CyaY from Buchnera aphidicola is an iron donor protein, the bacterial relative of frataxin. The site addressed here was a face made mostly of strands, with loops and a little helix at its edges, and the binder was a 66-residue helical miniprotein.

Target sequence: MQMDNNQYHQLVDHVMLQIQNYLDFYINSHEIDCEIKYNMLIIEFKNKNQIIINKQEFLQEIWMATKDTGYHFQYKNQNWICKRTDINFWTIISQCCFLECNVPFYFNQKK

Starting binder: MEELIEFIEEAIIGILSGKLNQEEKEKIKEILEEYGIEVDEETVKDGRKFRKVLHEILYELEEKLQ

The binder's first helix lay over the target's Trp63, Ala65 and the loop that follows, while its fourth crossed the target's Met40, Ile52 and Asn54. All structures and outcomes here were a model's predictions, and none was measured in a lab. Each variant carried one swap and was compared with the incumbent, the best design up to that point.

H55M changed the binder's His55, in the fourth helix, which rested on the target's Met40, Ile52 and Trp63 and hydrogen-bonded to Asn54. The variant came out ahead in the prediction and became the incumbent. Methionine lay against the target's Met40, Ile52 and Asn54, while binder Ile5 and Glu62 picked up the target's Phe58. A flexible, nonpolar chain probably suited this greasy patch well enough to outweigh the lost hydrogen bond.

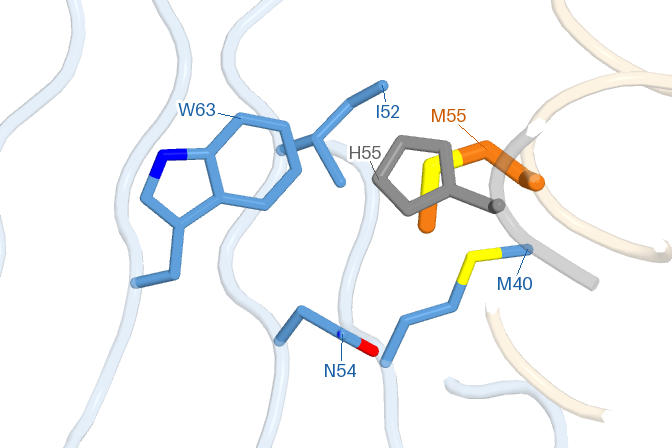
H55M, with the old side chain in gray, the new one in orange and the target's Met40, Ile52, Asn54 and Trp63 in blue. These views use one predicted model apiece and draw its polar contacts as dashes; some don't hold up in repeat predictions, and the text doesn't count them.

L16W replaced a first-helix leucine that nestled against the target's Ile52, Ala65 and Thr66. The prediction put it far behind. The model could not place the binder with confidence, perhaps because the indole was too bulky for the space leucine had filled.

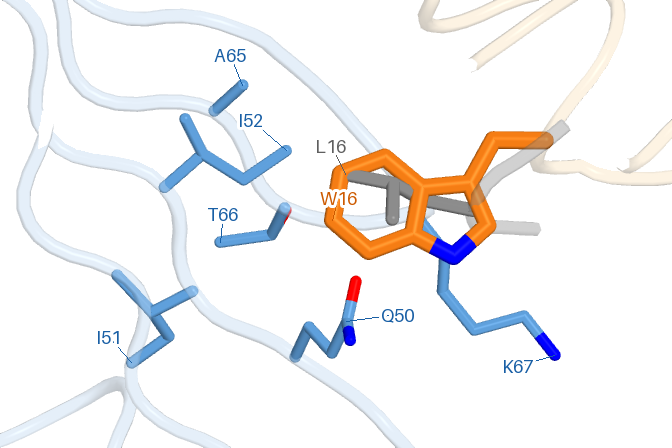
L16W near the target's Gln50, Ile52, Ala65 and Thr66.

In the fourth helix, binder Leu58 leaned on the target's Trp63, and L58S exchanged it for serine. This variant came out far behind. Serine made no lasting contact, and the binder also lost Ile5's contact with target Phe58 and Glu62's hydrogen bond to target Gln56. A small polar group presumably left the tryptophan poorly covered.

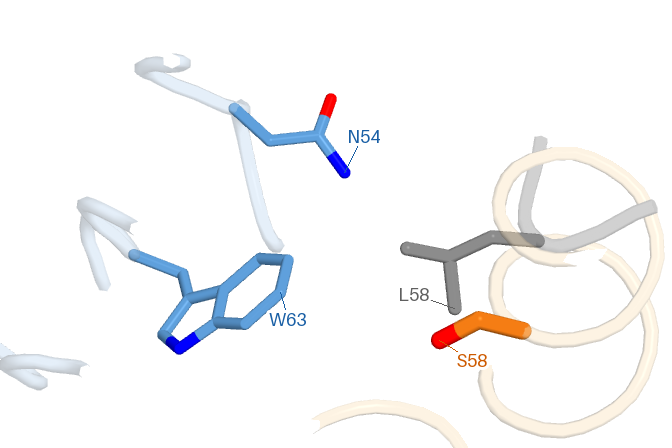
L58S beside the target's Asn54 and Trp63.

L16E put an acid in place of the binder leucine that touched the target's Ile52, Ala65 and Thr66. It fell far behind the incumbent in the prediction. No reliable binding arrangement emerged, consistent with the cost of burying a charge against largely nonpolar groups.

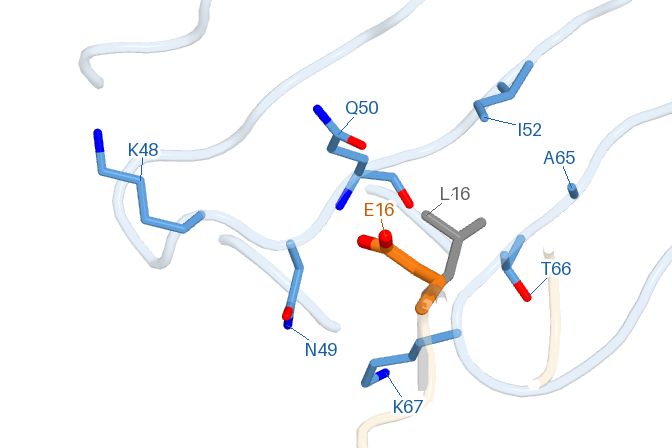
L16E laid onto the earlier design's pose, near the target's Gln50, Ile52, Ala65 and Thr66.

Y59P swapped out a fourth-helix tyrosine that lay on the target's Asn39. The variant came out behind. Proline only grazed the target's Phe58, and although binder Glu63 gained that ring, Ile5 and Leu65 lost it and Gln66 lost its hydrogen bond to target Glu57. Proline lacks the backbone hydrogen donor a helix needs, so distortion may have mattered as much as the missing aromatic ring.

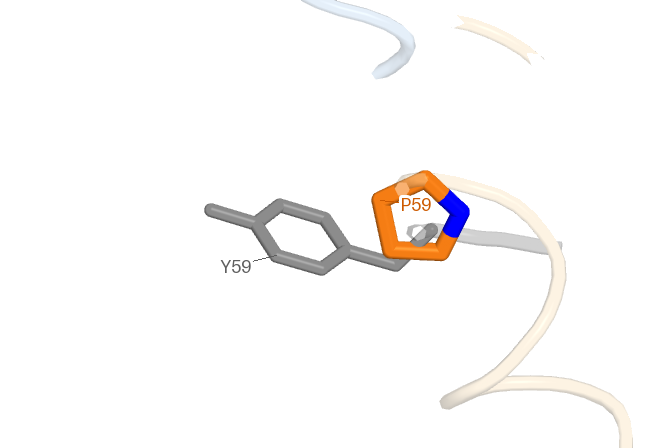
Y59P with the old binder laid onto the new pose and no target residue close enough to be drawn.

Binder Arg51, also in the fourth helix, hydrogen-bonded to the target's Gln50 and stretched across Ile52. Shortening it with R51S left the design behind in the prediction. Serine scarcely reached either partner. Binder Lys52 found a salt bridge to target Glu35 and a contact with Ile42, but binder Ile5 and Glu62 left target Phe58. Arginine's long stem and polar tip seemed to serve a spot that serine could not span.

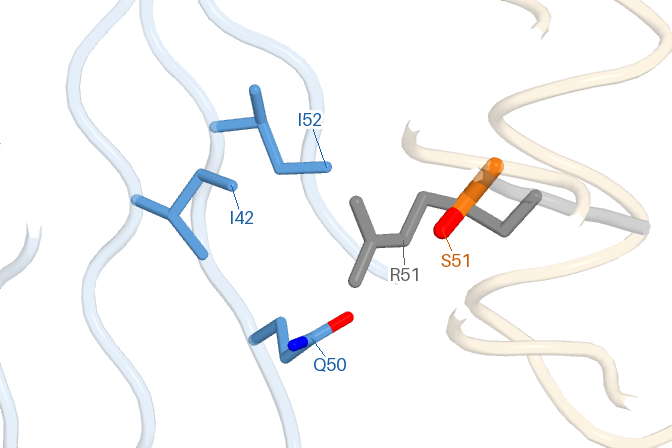
R51S facing the target's Ile42, Gln50 and Ile52.

E2L changed a glutamate at the start of the first helix that had no consistent partner on the target. The variant came out ahead and took over as incumbent, carrying H55M with it. The new leucine settled on the target's Phe58, and binder Ile13 regained a contact with target Gly70. The likely benefit was extra nonpolar cover for an aromatic ring at the edge of the site.

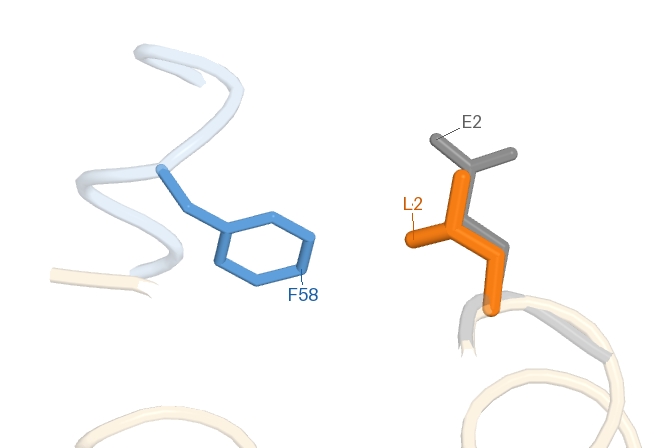
E2L next to the target's Phe58.

E62N replaced the fourth-helix glutamate that hydrogen-bonded to the target's Asn54 and Gln56 and touched Phe58. It came out behind in the prediction. Asparagine merely brushed the target's Asn54 and Lys55, probably being too short to keep the same bonds. New contacts from binder Arg51, Met55 and Leu58 to target Gln50, Ile42 and Met40, respectively, did not make up the difference.

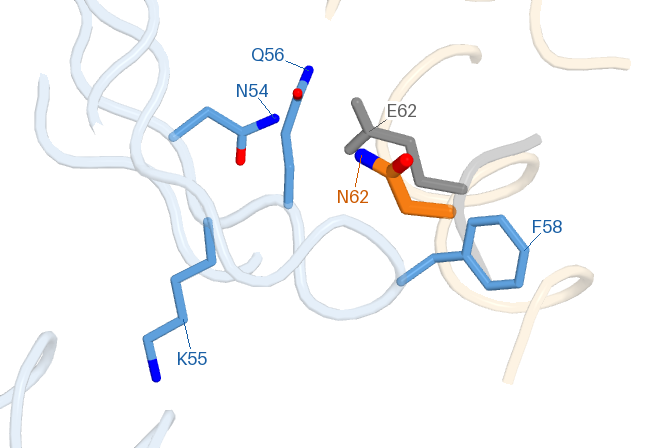
E62N among the target's Asn54, Lys55, Gln56 and Phe58.

In the first helix, binder Glu9 hydrogen-bonded to the target's Gln56 and His72 while lying against Trp63. E9L made it nonpolar, and the prediction placed the variant far behind. The binder's position became uncertain. Leucine could in principle cover a tryptophan, so the missing hydrogen bonds were the likelier cause.

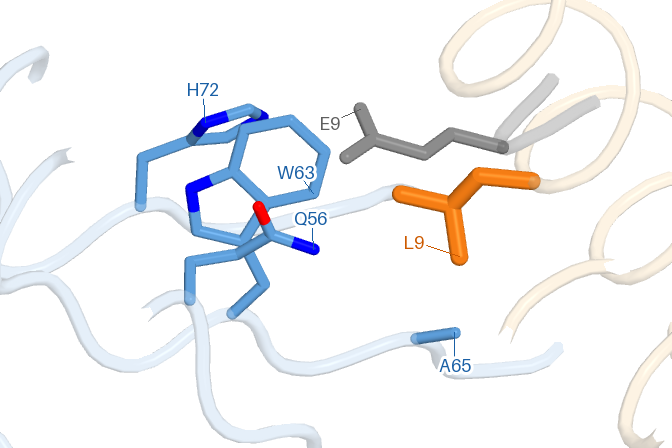
E9L near the target's Gln56, Trp63, Ala65 and His72.

E63R reversed the charge of a fourth-helix glutamate that hydrogen-bonded to the target's Asn39. The variant came out about level with the incumbent, which stayed in place. Arginine found no regular partner, and binder Ile13 slipped off target Gly70. The bond to Asn39 apparently counted for little.

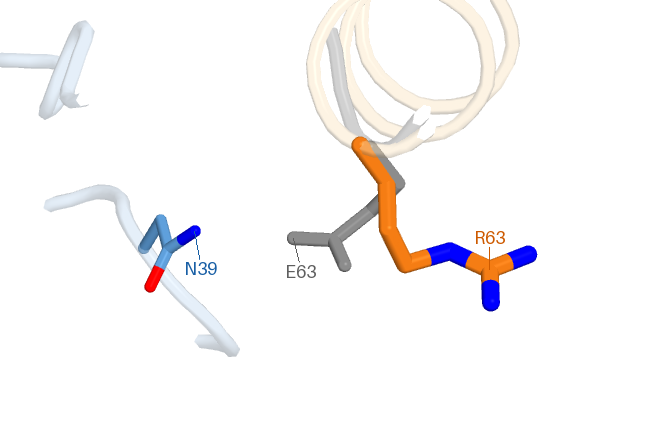
E63R beside the target's Asn39.

The binder's terminal Gln66, just past the fourth helix, rested on the target's Glu57. With Q66Y, the design came out behind. Tyrosine made only glancing contact with the target's Asn5 and Glu57, and binder Ile13 again lost target Gly70. The ring seemed to find nothing to settle on, though these small changes did not fully explain the setback.

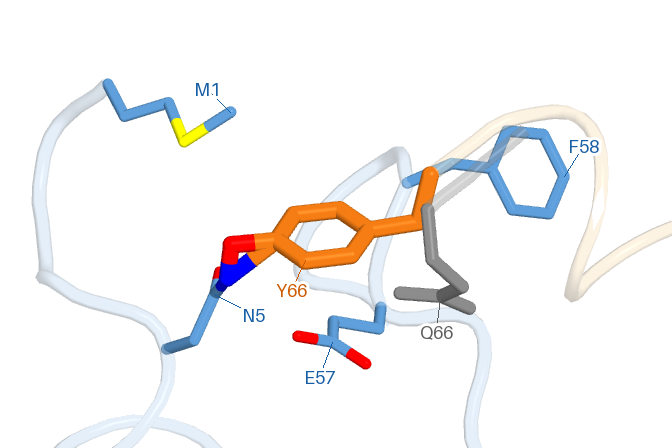
Q66Y near the target's Met1, Asn5, Glu57 and Phe58.

E9A trimmed away the binder glutamate that bridged the target's Gln56 and His72 over Trp63. This variant landed far behind in the prediction. As with leucine, the model settled on no dependable complex. Since a small and a larger nonpolar residue fared alike, the carboxylate's hydrogen bonds looked more important than size.

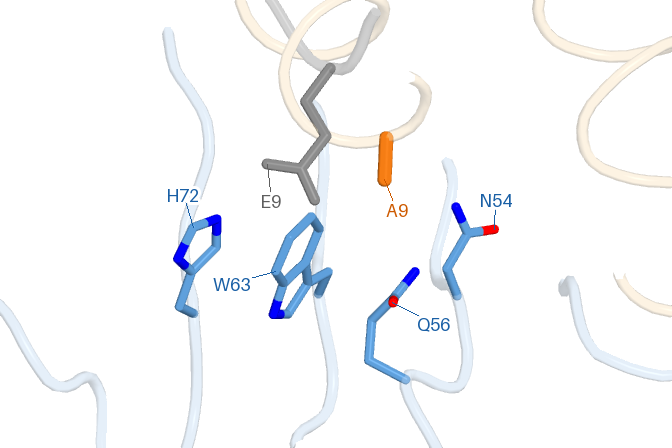
E9A near the target's Asn54, Gln56, Trp63 and His72.

K52D reversed the charge of a fourth-helix lysine that had no stable contact in the incumbent, though in the starting design it had sat near the target's Lys37. The variant came out ahead and became the incumbent, adding this swap to H55M and E2L. Aspartate lay against target Lys37 and formed a salt bridge with it, and binder Leu16 and Arg51 both gained packing on target Gln50. The new charge pair was the likely benefit, even though binder Arg51 now also sat near the positive Lys37.

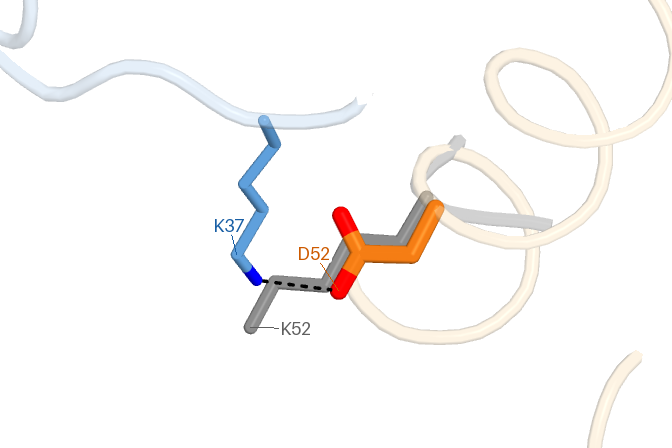
K52D facing the target's Lys37.

I12W enlarged a first-helix isoleucine that pressed on the target's Trp63. It came out far behind in the prediction. The binder could no longer be placed with any certainty, which suggested that the middle of the interface had no room for a second indole.

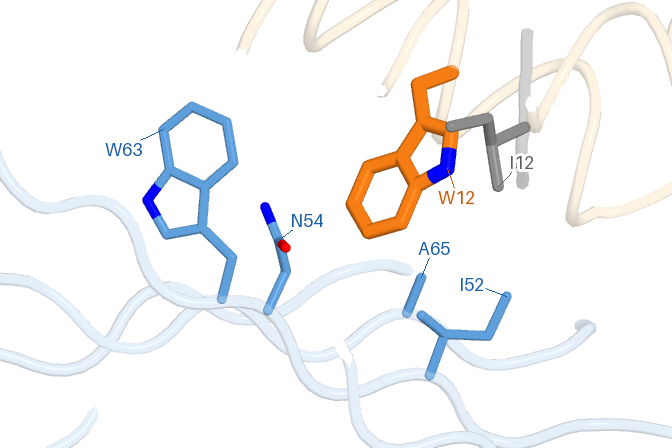
I12W near the target's Ile52, Asn54, Trp63 and Ala65.

Its neighbor, binder Ile13, touched the target's Trp63, Ala65, Thr69 and Gly70, and I13V shortened it by one carbon. The prediction had the two designs roughly even, so isoleucine stayed. Valine kept the target's Ala65 and Thr69 while giving up Trp63 and Gly70. A smaller branched side chain apparently supplied enough of the packing.

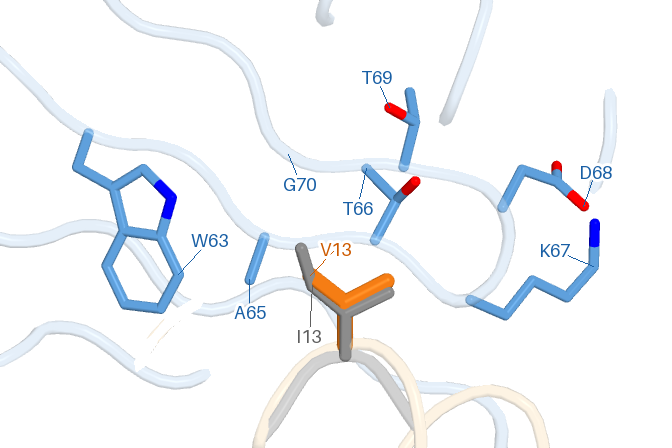
I13V beside the target's Trp63, Ala65, Thr69 and Gly70.

L16E was tried again on the current incumbent, where binder Leu16 touched the target's Gln50 as well as Ile52, Ala65 and Thr66. The variant came out far behind. Once more there was no trustworthy placement, so the swaps adopted in between had evidently not made room for a charge here.

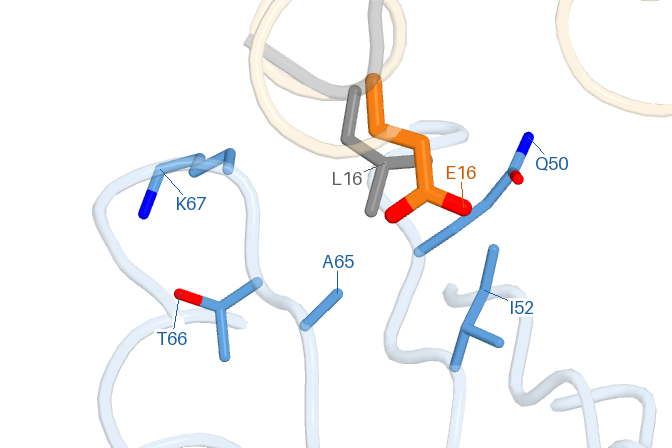
L16E laid onto the earlier design's pose, by the target's Gln50, Ile52, Ala65 and Thr66.

L16W was also repeated, replacing the same leucine and its contacts with the target's Gln50, Ile52, Ala65 and Thr66. In the prediction it ended far behind. This time tryptophan kept all those partners and added target Lys67, but binder Arg48 lost its salt bridge to target Glu44, and binder Arg51 drew away from target Lys37 and stopped packing on Gln50. The large ring probably fitted only by displacing the fourth helix, so touching more of the target locally was no advantage.

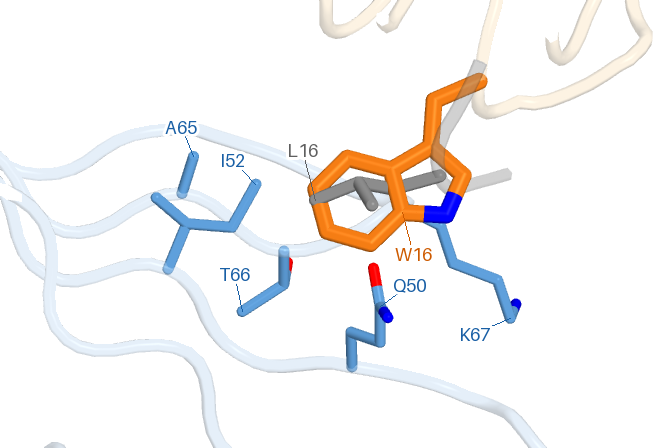
L16W among the target's Gln50, Ile52, Ala65, Thr66 and Lys67.

L16D substituted a shorter acid for the binder leucine seated among the target's Gln50, Ile52, Ala65 and Thr66. It came out far behind, and the model gave no convincing complex. Aspartate is close to leucine in shape, which pointed to charge and lost hydrophobic contact as the problem.

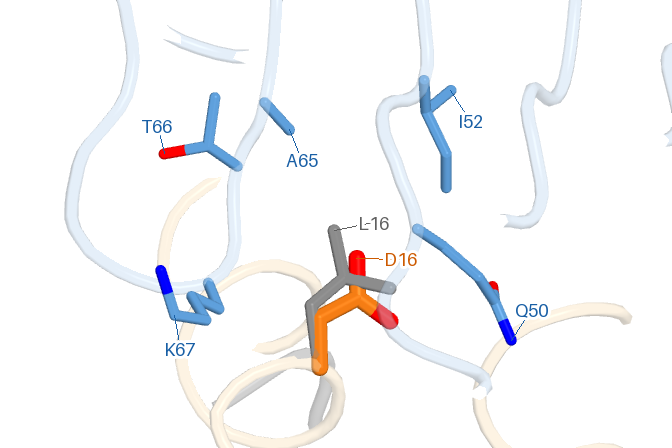
L16D laid onto the earlier design's pose, near the target's Gln50, Ile52, Ala65 and Thr66.

E62N was revisited with K52D present, again removing binder Glu62's hydrogen bonds to the target's Asn54 and Gln56 and its contact with Phe58. The variant came out about even in the prediction and was not adopted. Asparagine only skimmed the target's Asn54, Lys55 and Gln56, and binder Ile5 lost target Phe58. The added salt bridge may have made the design more forgiving, but the contacts did not settle why this swap cost less than before.

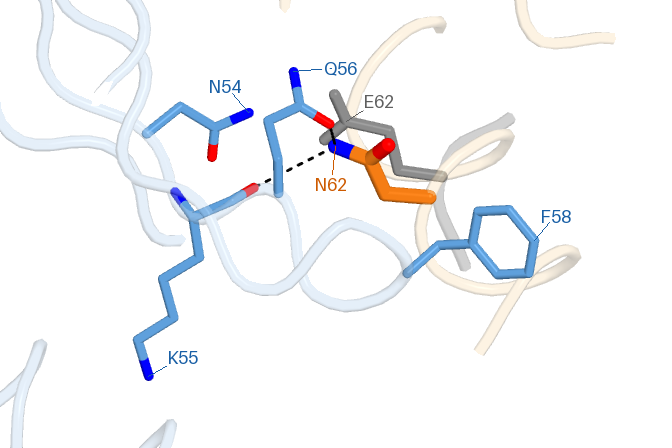
E62N beside the target's Asn54, Lys55, Gln56 and Phe58.

The best design was E2L/K52D/H55M, which came out far ahead of the start and had a confidently predicted interface.

Final binder: MLELIEFIEEAIIGILSGKLNQEEKEKIKEILEEYGIEVDEETVKDGRKFRDVLMEILYELEEKLQ

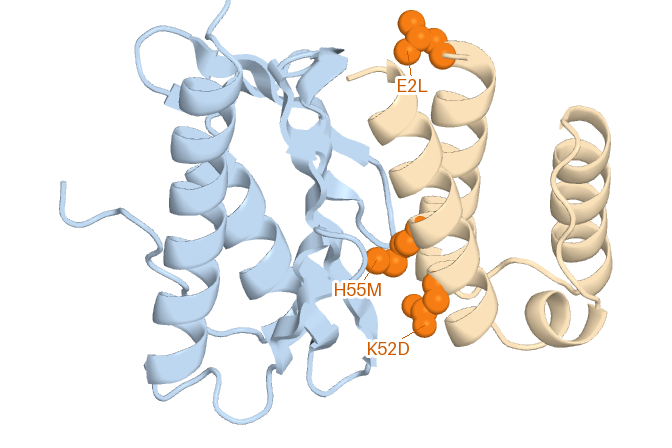
The whole final complex, with the target in pale blue, the binder in pale orange and the side chains changed by E2L/K52D/H55M as orange spheres.

Against this target, the predictions favored a snug nonpolar core from two helices. Binder Ile12 and Leu58 covered the target's Trp63, binder Leu16 fitted against target Ile52, Ala65 and Thr66, and binder Met55 spread over target Met40, Ile42 and Ile52. Medium-sized hydrophobic side chains suited these positions, and binder position 13 accepted either isoleucine or valine. At the edge, leucine at binder position 2 joined Ile5 and Leu65 on the target's Phe58.

Around that core, the predictions favored well-matched polar groups: above all binder Glu9 for the target's Gln56 and His72, then a long arginine at binder position 51 for target Gln50 and Ile52, and aspartate at binder position 52 for target Lys37. Glutamate at binder position 62 was a milder preference, position 63 tolerated a charge reversal, and the salt bridge from binder Arg48 to target Glu44 was never tested directly. The binder changes they disfavored were tryptophan at 12 or 16, an acid at 16, a nonpolar residue at 9, serine at 51 or 58, proline at 59 and tyrosine at 66.